# Substitutions in a minibinder against a DUF1273 protein

The target was a DUF1273 domain-containing protein from Bacillota.

Target sequence: MLKLNNACCVLDYSFRKYDSFDAQEIGKIKTNFKGELEKLLKRENSVKFISGMNVGFEMFAAKIVLELKEQYKNIVFECALPDELQAVGWSEGDRESYYNILGKCDIENFISKKSYIDNMKKRNKYMLSSSKNVFIFTDIPNFLHNKADNMNSKDYIMIDTSL

Starting binder sequence: MSKKKVSLKELVEQLLEAMKKALEEDPDNENLENALNRLEEEGILGLLGLVFGNDEDFDEEDAREFVRAIAKKFGVELDEEEEEE

Computed backbone of the complex, before any changes:
Amino acid sequence: MLKLNNACCVLDYSFRKYDSFDAQEIGKIKTNFKGELEKLLKRENSVKFISGMNVGFEMFAAKIVLELKEQYKNIVFECALPDELQAVGWSEGDRESYYNILGKCDIENFISKKSYIDNMKKRNKYMLSSSKNVFIFTDIPNFLHNKADNMNSKDYIMIDTSL
Amino acid sequence: MSKKKVSLKELVEQLLEAMKKALEEDPDNENLENALNRLEEEGILGLLGLVFGNDEDFDEEDAREFVRAIAKKFGVELDEEEEEE
């Protein structure tokens, strides 16, 4: 069956602090990510997009997916969460953004009902094992690109944040 | 000519020490501080596993390449070999 396990996910692998990017830099990153995701949306019957919803590029990507859902009917948006305590301790603005996105996603998936130290790792493992395409936001794209070329089970798409 | 490499553990220690020293010399460097916090919180193997999915998909040389990429990103020096030729 074509397209049955066709999912993609997002990884935030940028060492540069997210809020250090100015509006022009963020606009360039958004345009690049949106373009790459639209390529997938145009060639596939349906695309499941999975975000782990951490502060930074994971929630950034989630917001863009919500915008694209207004244009594309073939997106299923999943929030893959480690547990119910992910946003505890975040700023009010980040928590507000988090819950606003969760209220609009198609699937809210808790990896665990209890907060264990390795829930984030388990959540990331789920996202990778479920996905054929992986969007990596990163400021070390050359290293990751070289490693991705040796991995033939997934397509890694680099979104360069080293601007 | 030199073929003697320091251990991965020693290489990681060199990286973290160099980054800590760089942060002491530039304490307002939020990107370096963020990187250090992430490295200490998640560990080199934890961050590497994010790319590869699990421990079975990478080897020691992959970990060394990752350490080198971080060092290059932050402009810190590593002394893993004495000489090449």
């Amino acid at each position: 069956m074509l397209k049955l396990n066709n999912a993609c996910c997002v990884l935030d692998y940028s060492f540069r602090k997210y809020d250090s990017f100015d509006a022009q830099e963020i606009g360039k990153i958004k345009t690049n990510f949106k373009g790459e995701l639209e390529k997938l949306l145009k060639r596939e019957n349906s695309v499941k997009f999975i975000s782990g919803m951490n502060v930074g590029f994971e929630m950034f990507a989630a917001k863009i997916v919500l915008e694209l859902k207004e244009q594309y009917k073939n997106i299923v948006f999943e929030c893959a969460l480690p547990d119910e305590l992910q946003a505890v301790g975040w700023s009010e603005g980040d928590r507000e953004s988090y819950y606003n996105i969760l209220g609009k996603c198609d699937i809210e998936n808790f990896i665990s009902k209890k907060s264990y130290i390795d829930n984030m790792k388990k959540r990331n493992k789920y996202m990778l094992s479920s996905s054929k395409n992986v969007f990596i936001f990163t400021d070390i794209p050359n290293f990751l690109h070289n490693k991705a070329d040796n991995m033939n089970s997934k397509d890694y798409i680099m979104i360069d944040t080293s601007l | 000519m030199s073929k003697k490499k320091v251990s991965l553990k020693e290489l990681v220690e060199q990286l973290l020490e160099a980054m800590k020293k760089a942060l002491e010399e530039d304490p307002d460097n939020e990107n370096l501080e963020n990187a250090l916090n992430r490295l200490e919180e998640e560990g080199i193997l934890g961050l590497l596993g994010l790319v590869f999915g699990n421990d079975e998909d990478f080897d020691e040389e992959d970990a060394r390449e990752f350490v080198r990429a971080i060092a290059k990103k932050f402009g810190v020096e590593l002394d893993e070999e004495e000489e090449e030729e």

All structures, and all verdicts on whether binding rose, fell or held, were computed rather than measured.

## D62E

In the starting design, the first reference, binder D62 in helix 4 packed against target K147 and formed a salt bridge with it. With D62E, predicted recognition of the target continued essentially unaltered, and the reference was kept. The longer side chain left K147 to hydrogen-bond with target N146. That particular salt bridge therefore seemed dispensable, at least while the position stayed acidic.

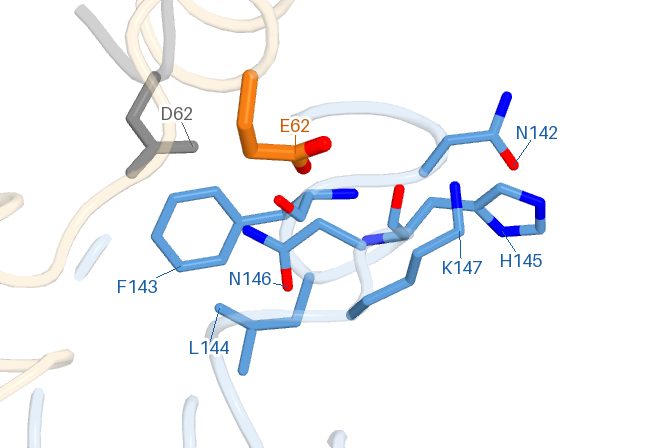
D62E near target N146 and K147, with the old side chain gray, the new one orange and target residues blue. Dashes in these pictures mark polar contacts in a single prediction; the text counts only contacts that most of the models share.

## E65V + F74R

Both positions lay in binder helix 4. E65 touched target F143 and paired with K147, while F74 rested on target F15. The computed verdict was a large loss in affinity, and the mutant was dropped. It could not be placed reliably on the target. Losing a charge pair or an aromatic contact could have been responsible, but the two effects could not be separated.

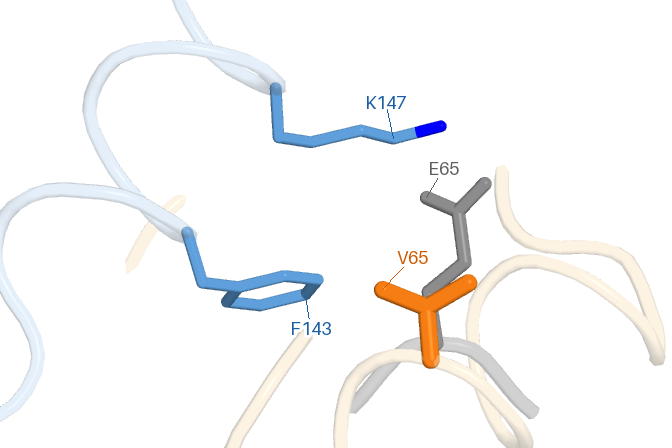
E65V with target F143 and K147.

## E30D

Binder E30, in helix 2, formed a salt bridge with target K17. After E30D, the modelled complex stayed about as strong as before, and the reference stood. The shorter aspartate hardly reached K17, suggesting that this bridge contributed little.

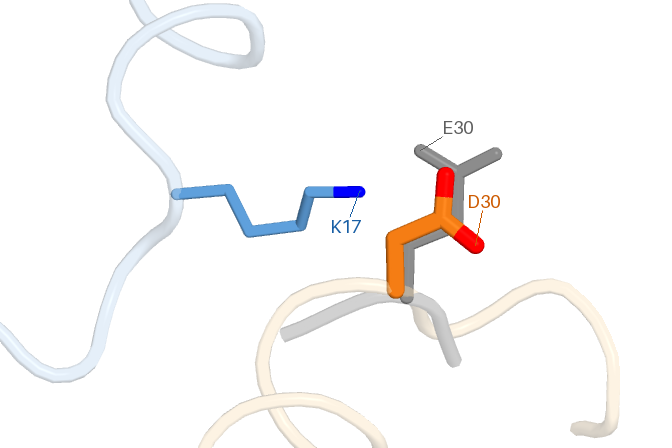
E30D with target K17.

## N31D + N54D

Binder N31, in helix 2, lay against target R16 and hydrogen-bonded to the K17 backbone. N54, in the loop after helix 3, had no lasting target contact. Once N31D + N54D was introduced, the design became a tighter predicted binder and the new reference. D31 kept the old contacts, adding a salt bridge to target R16 and a hydrogen bond to S20, while D54 remained unengaged. An acid beside an arginine offered a plausible explanation, although neither substitution was tested alone.

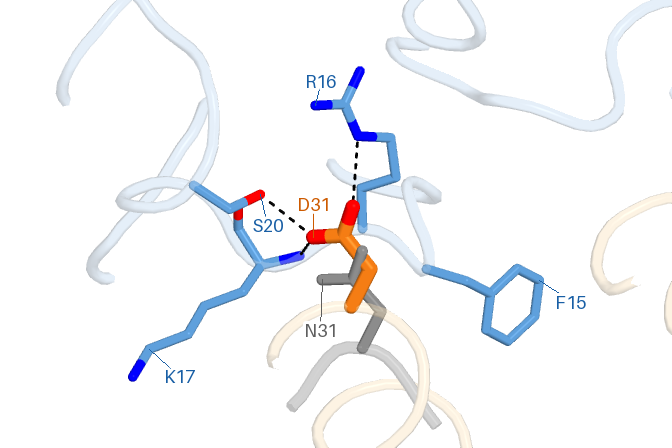
N31D with target R16, K17 and S20.

## G53P

Binder G53, in the same loop, made no consistent contact with the target. The predicted effect of G53P was stronger binding, and this mutant became the reference. The proline ring packed on target L128, and the backbone of binder D57 gained a hydrogen bond to target K147. Proline restricts backbone motion, so it may have steadied the loop as well as adding nonpolar surface.

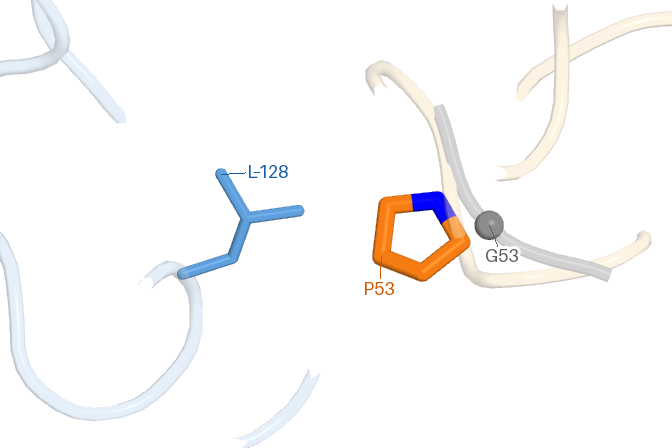
G53P with target L128.

## D62P

Binder D62 still formed its salt bridge with target K147. With D62P, predicted recognition deteriorated sharply, and the substitution was discarded. P62 held no lasting target contact, and binder D31, some way off, lost its links to target R16's charge and to S20. Removing the negative charge probably hurt, and proline, which lacks a backbone amide hydrogen, may also have disturbed helix 4.

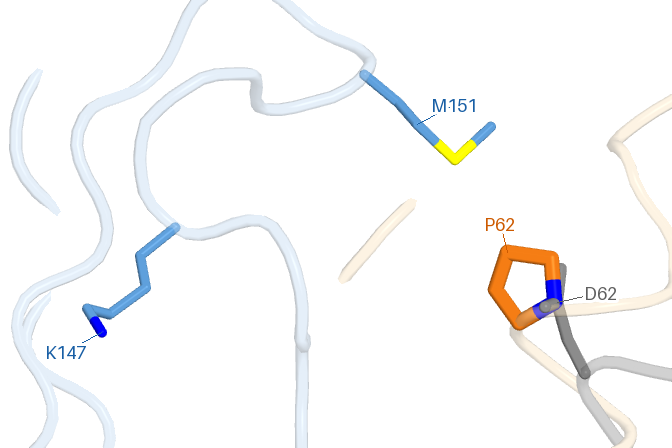
D62P with target K147 and M151.

## L47F

Binder L47, in helix 3, packed on target F15 and hydrogen-bonded through its backbone to Y13. The calculation pointed to a large loss in affinity for L47F, so leucine stayed. The new ring kept both interactions and also packed on Y13, while binder A69 lost touch with target F143. The bulkier residue may have shifted neighboring packing, but the contacts did not explain so large a drop.

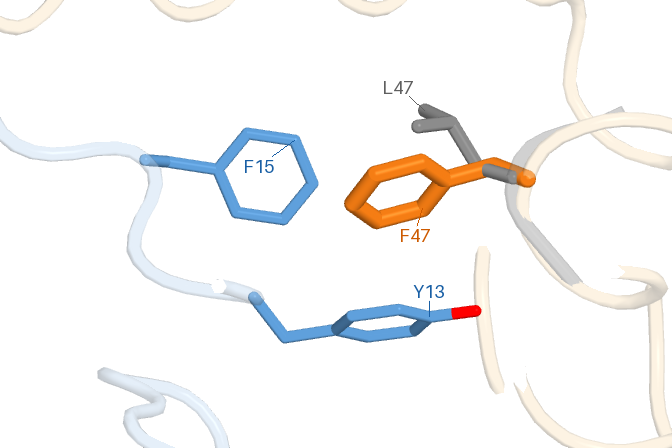
L47F with target Y13 and F15.

## N34T

Binder N34, in helix 2, hydrogen-bonded to the backbone of target F15 and lay against K17. Owing to N34T, the modelled complex weakened, and the reference was retained. Threonine only grazed those two residues. Its short, branched side chain probably could not reach the backbone as the asparagine amide had.

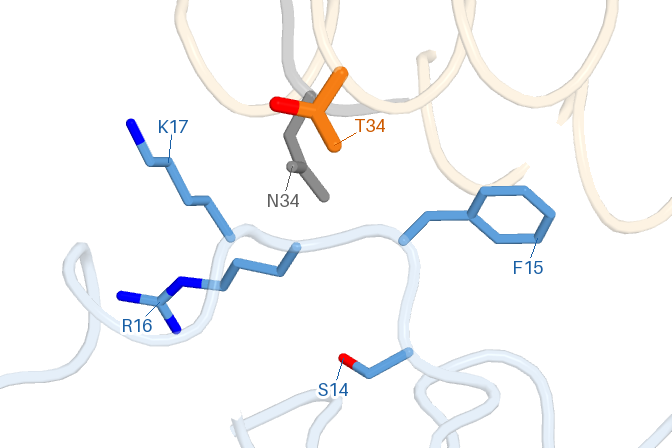
N34T with target F15 and K17.

## K73H

Binder K73, in helix 4, formed a salt bridge with target D139 but also lay against the like-charged R16. Once K73H was introduced, the design became a weaker predicted binder and was set aside. Histidine hydrogen-bonded to target D139 and packed on I140, while binder F66 lost contact with target F15. The ring may have fitted awkwardly, though its own contacts gave no clear reason for the decline.

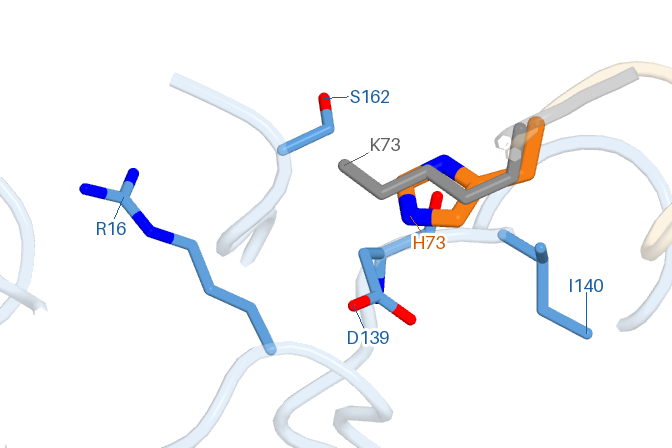
K73H with target R16, D139 and I140.

## D62Q

This mutant replaced binder D62, the partner of target K147, with a neutral amide. The predicted effect of D62Q was much weaker binding, and aspartate was kept. Glutamine barely brushed target F143 and K147. Because the similarly sized glutamate had been tolerated earlier, the missing charge was a likelier cause than the added length.

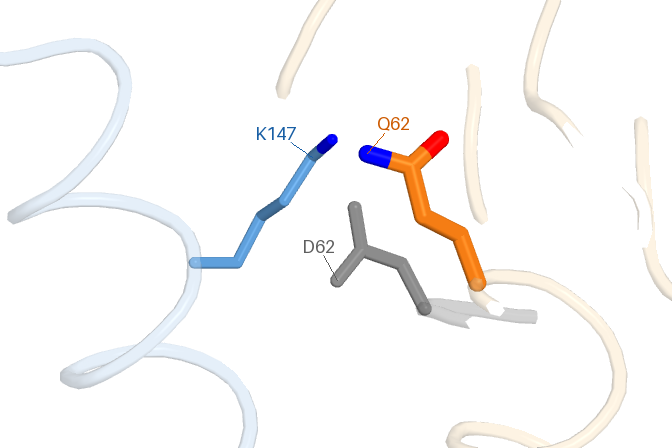
D62Q with target K147.

## D62N

Here binder D62, still paired with target K147, gave way to an amide of nearly the same shape. With D62N, predicted recognition deteriorated, though less than with glutamine, and the reference was unchanged. N62 packed on K147 without a salt bridge, and binder D57 lost its contacts with target K147 and M151. Together, the variants suggested that position 62 needed negative charge near this lysine, even without direct pairing.

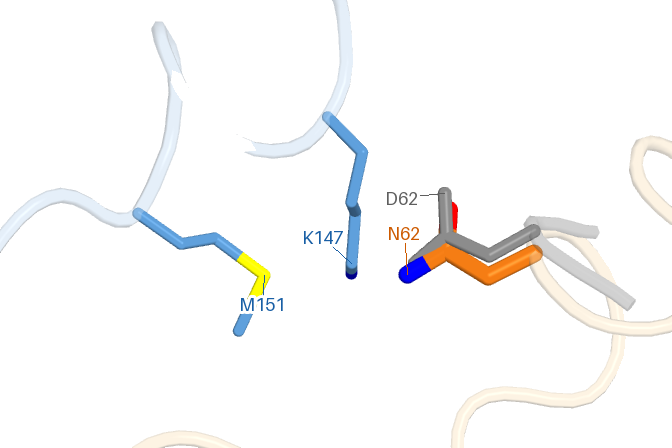
D62N with target K147 and M151.

## L48A

Binder L48, in helix 3, packed on target F143 and made a backbone hydrogen bond to Y13. The computed verdict on L48A was a large loss in affinity, and it was not adopted. Alanine scarcely touched Y13 and no longer reached F143. Binder F58 gained contact with F143 but apparently could not replace the leucine's hydrophobic packing.

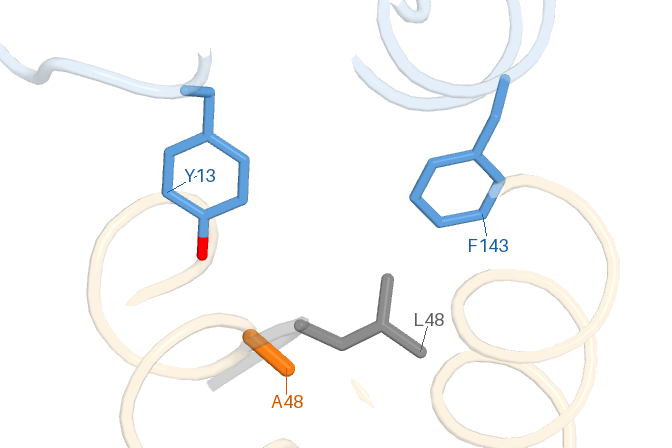
L48A with target Y13 and F143.

## K73V

Binder K73 still sat between the opposite charges of target D139 and R16. Owing to K73V, the modelled complex strengthened, making this mutant the reference. Valine simply packed on D139, giving up both the salt bridge and the repulsion from R16, and binder L50 gained contact with target Y13. Histidine had also shed the repulsion yet fared worse, so valine's compact, nonpolar shape probably mattered too.

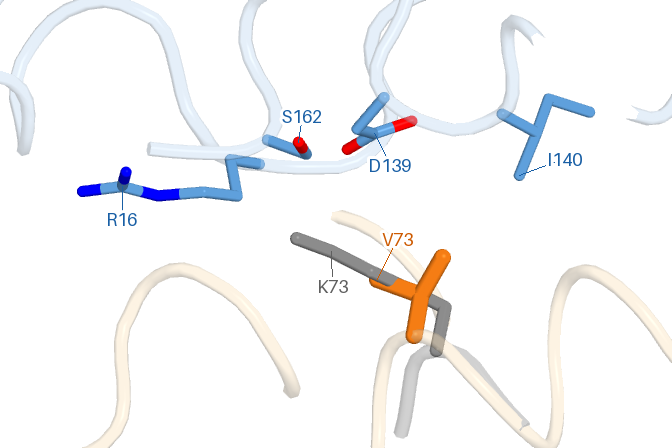
K73V with target R16, D139 and I140.

## F52Y

Binder F52, in the loop after helix 3, packed on target K147 and M151. Once F52Y was introduced, the design became a weaker predicted binder, so phenylalanine remained. Tyrosine kept the K147 contact but lost M151. Its hydroxyl was probably ill suited to the nonpolar surroundings of the methionine.

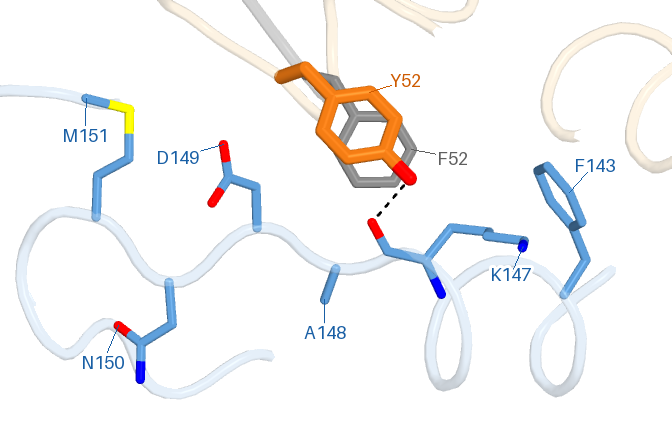
F52Y with target K147 and M151.

## L50E + D57Q

Binder L50, in helix 3, packed on target Y13, while D57, in the following loop, by now had no stable target contact. The predicted effect of L50E + D57Q was stronger binding, and the mutant became the reference. E50 only skimmed target Y13 and L128, and the Q57 backbone hydrogen-bonded to target K147. Binder F52 and P53 gained packing on target Y156 and M151, respectively, while binder N34 and R38 lost hydrogen bonds to the target backbone. Better seating of the loop may have outweighed those losses, but neither substitution could be credited alone.

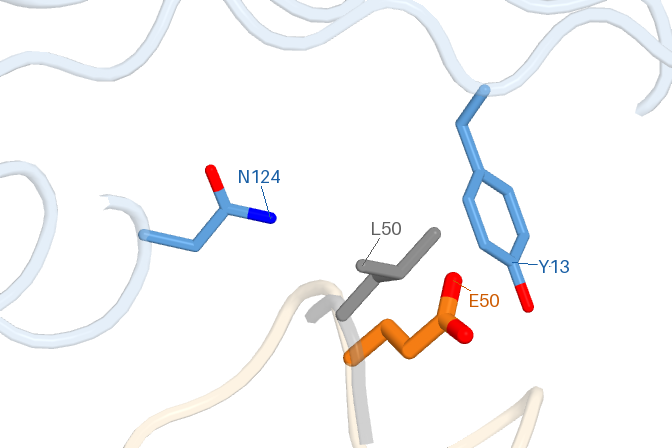
L50E with target Y13 and N124.

## The resulting design

The best design carried N31D, L50E, G53P, N54D, D57Q and K73V. It was predicted to bind far better than the starting design, with a confidently modelled interface.

Final binder sequence: MSKKKVSLKELVEQLLEAMKKALEEDPDNEDLENALNRLEEEGILGLLGEVFPDDEQFDEEDAREFVRAIAKVFGVELDEEEEEE

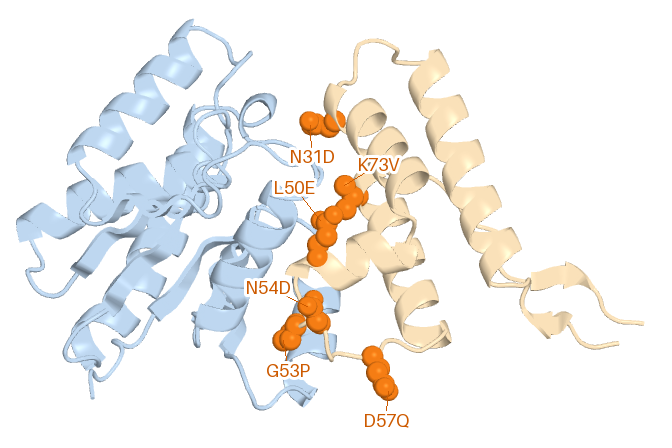
The final complex, with the target pale blue, the binder pale orange and side chains differing from the start as orange spheres.

## What the predictions favored

The predictions favored a well-fitted hydrophobic center. Binder L48, V51, F66, I70 and F74 together covered target Y13, F15, I140 and F143, with L47 hydrogen-bonded through its backbone to Y13. Leucine was preferred to phenylalanine at 47 and to alanine at 48. In the binder loop, phenylalanine at 52 suited target L144, A148, M151 and Y156, and proline outperformed glycine at 53.

Around this center, the models favored acids facing the target's basic residues. The clearest case was binder position 62, near target K147, where aspartate or glutamate served. Binder D31 lay against target R16, and in the final model binder E42, D54 and E56 paired with target K121, K125 and K147, respectively, although their individual contributions were untested. Position 73, beside target D139, did best with a small nonpolar valine, and position 34 preferred asparagine to threonine.

The choices to avoid, by these predictions, were a neutral residue at binder position 62, a ring at 47, a truncated side chain at 48, tyrosine at 52, histidine at 73 and the combination E65V + F74R.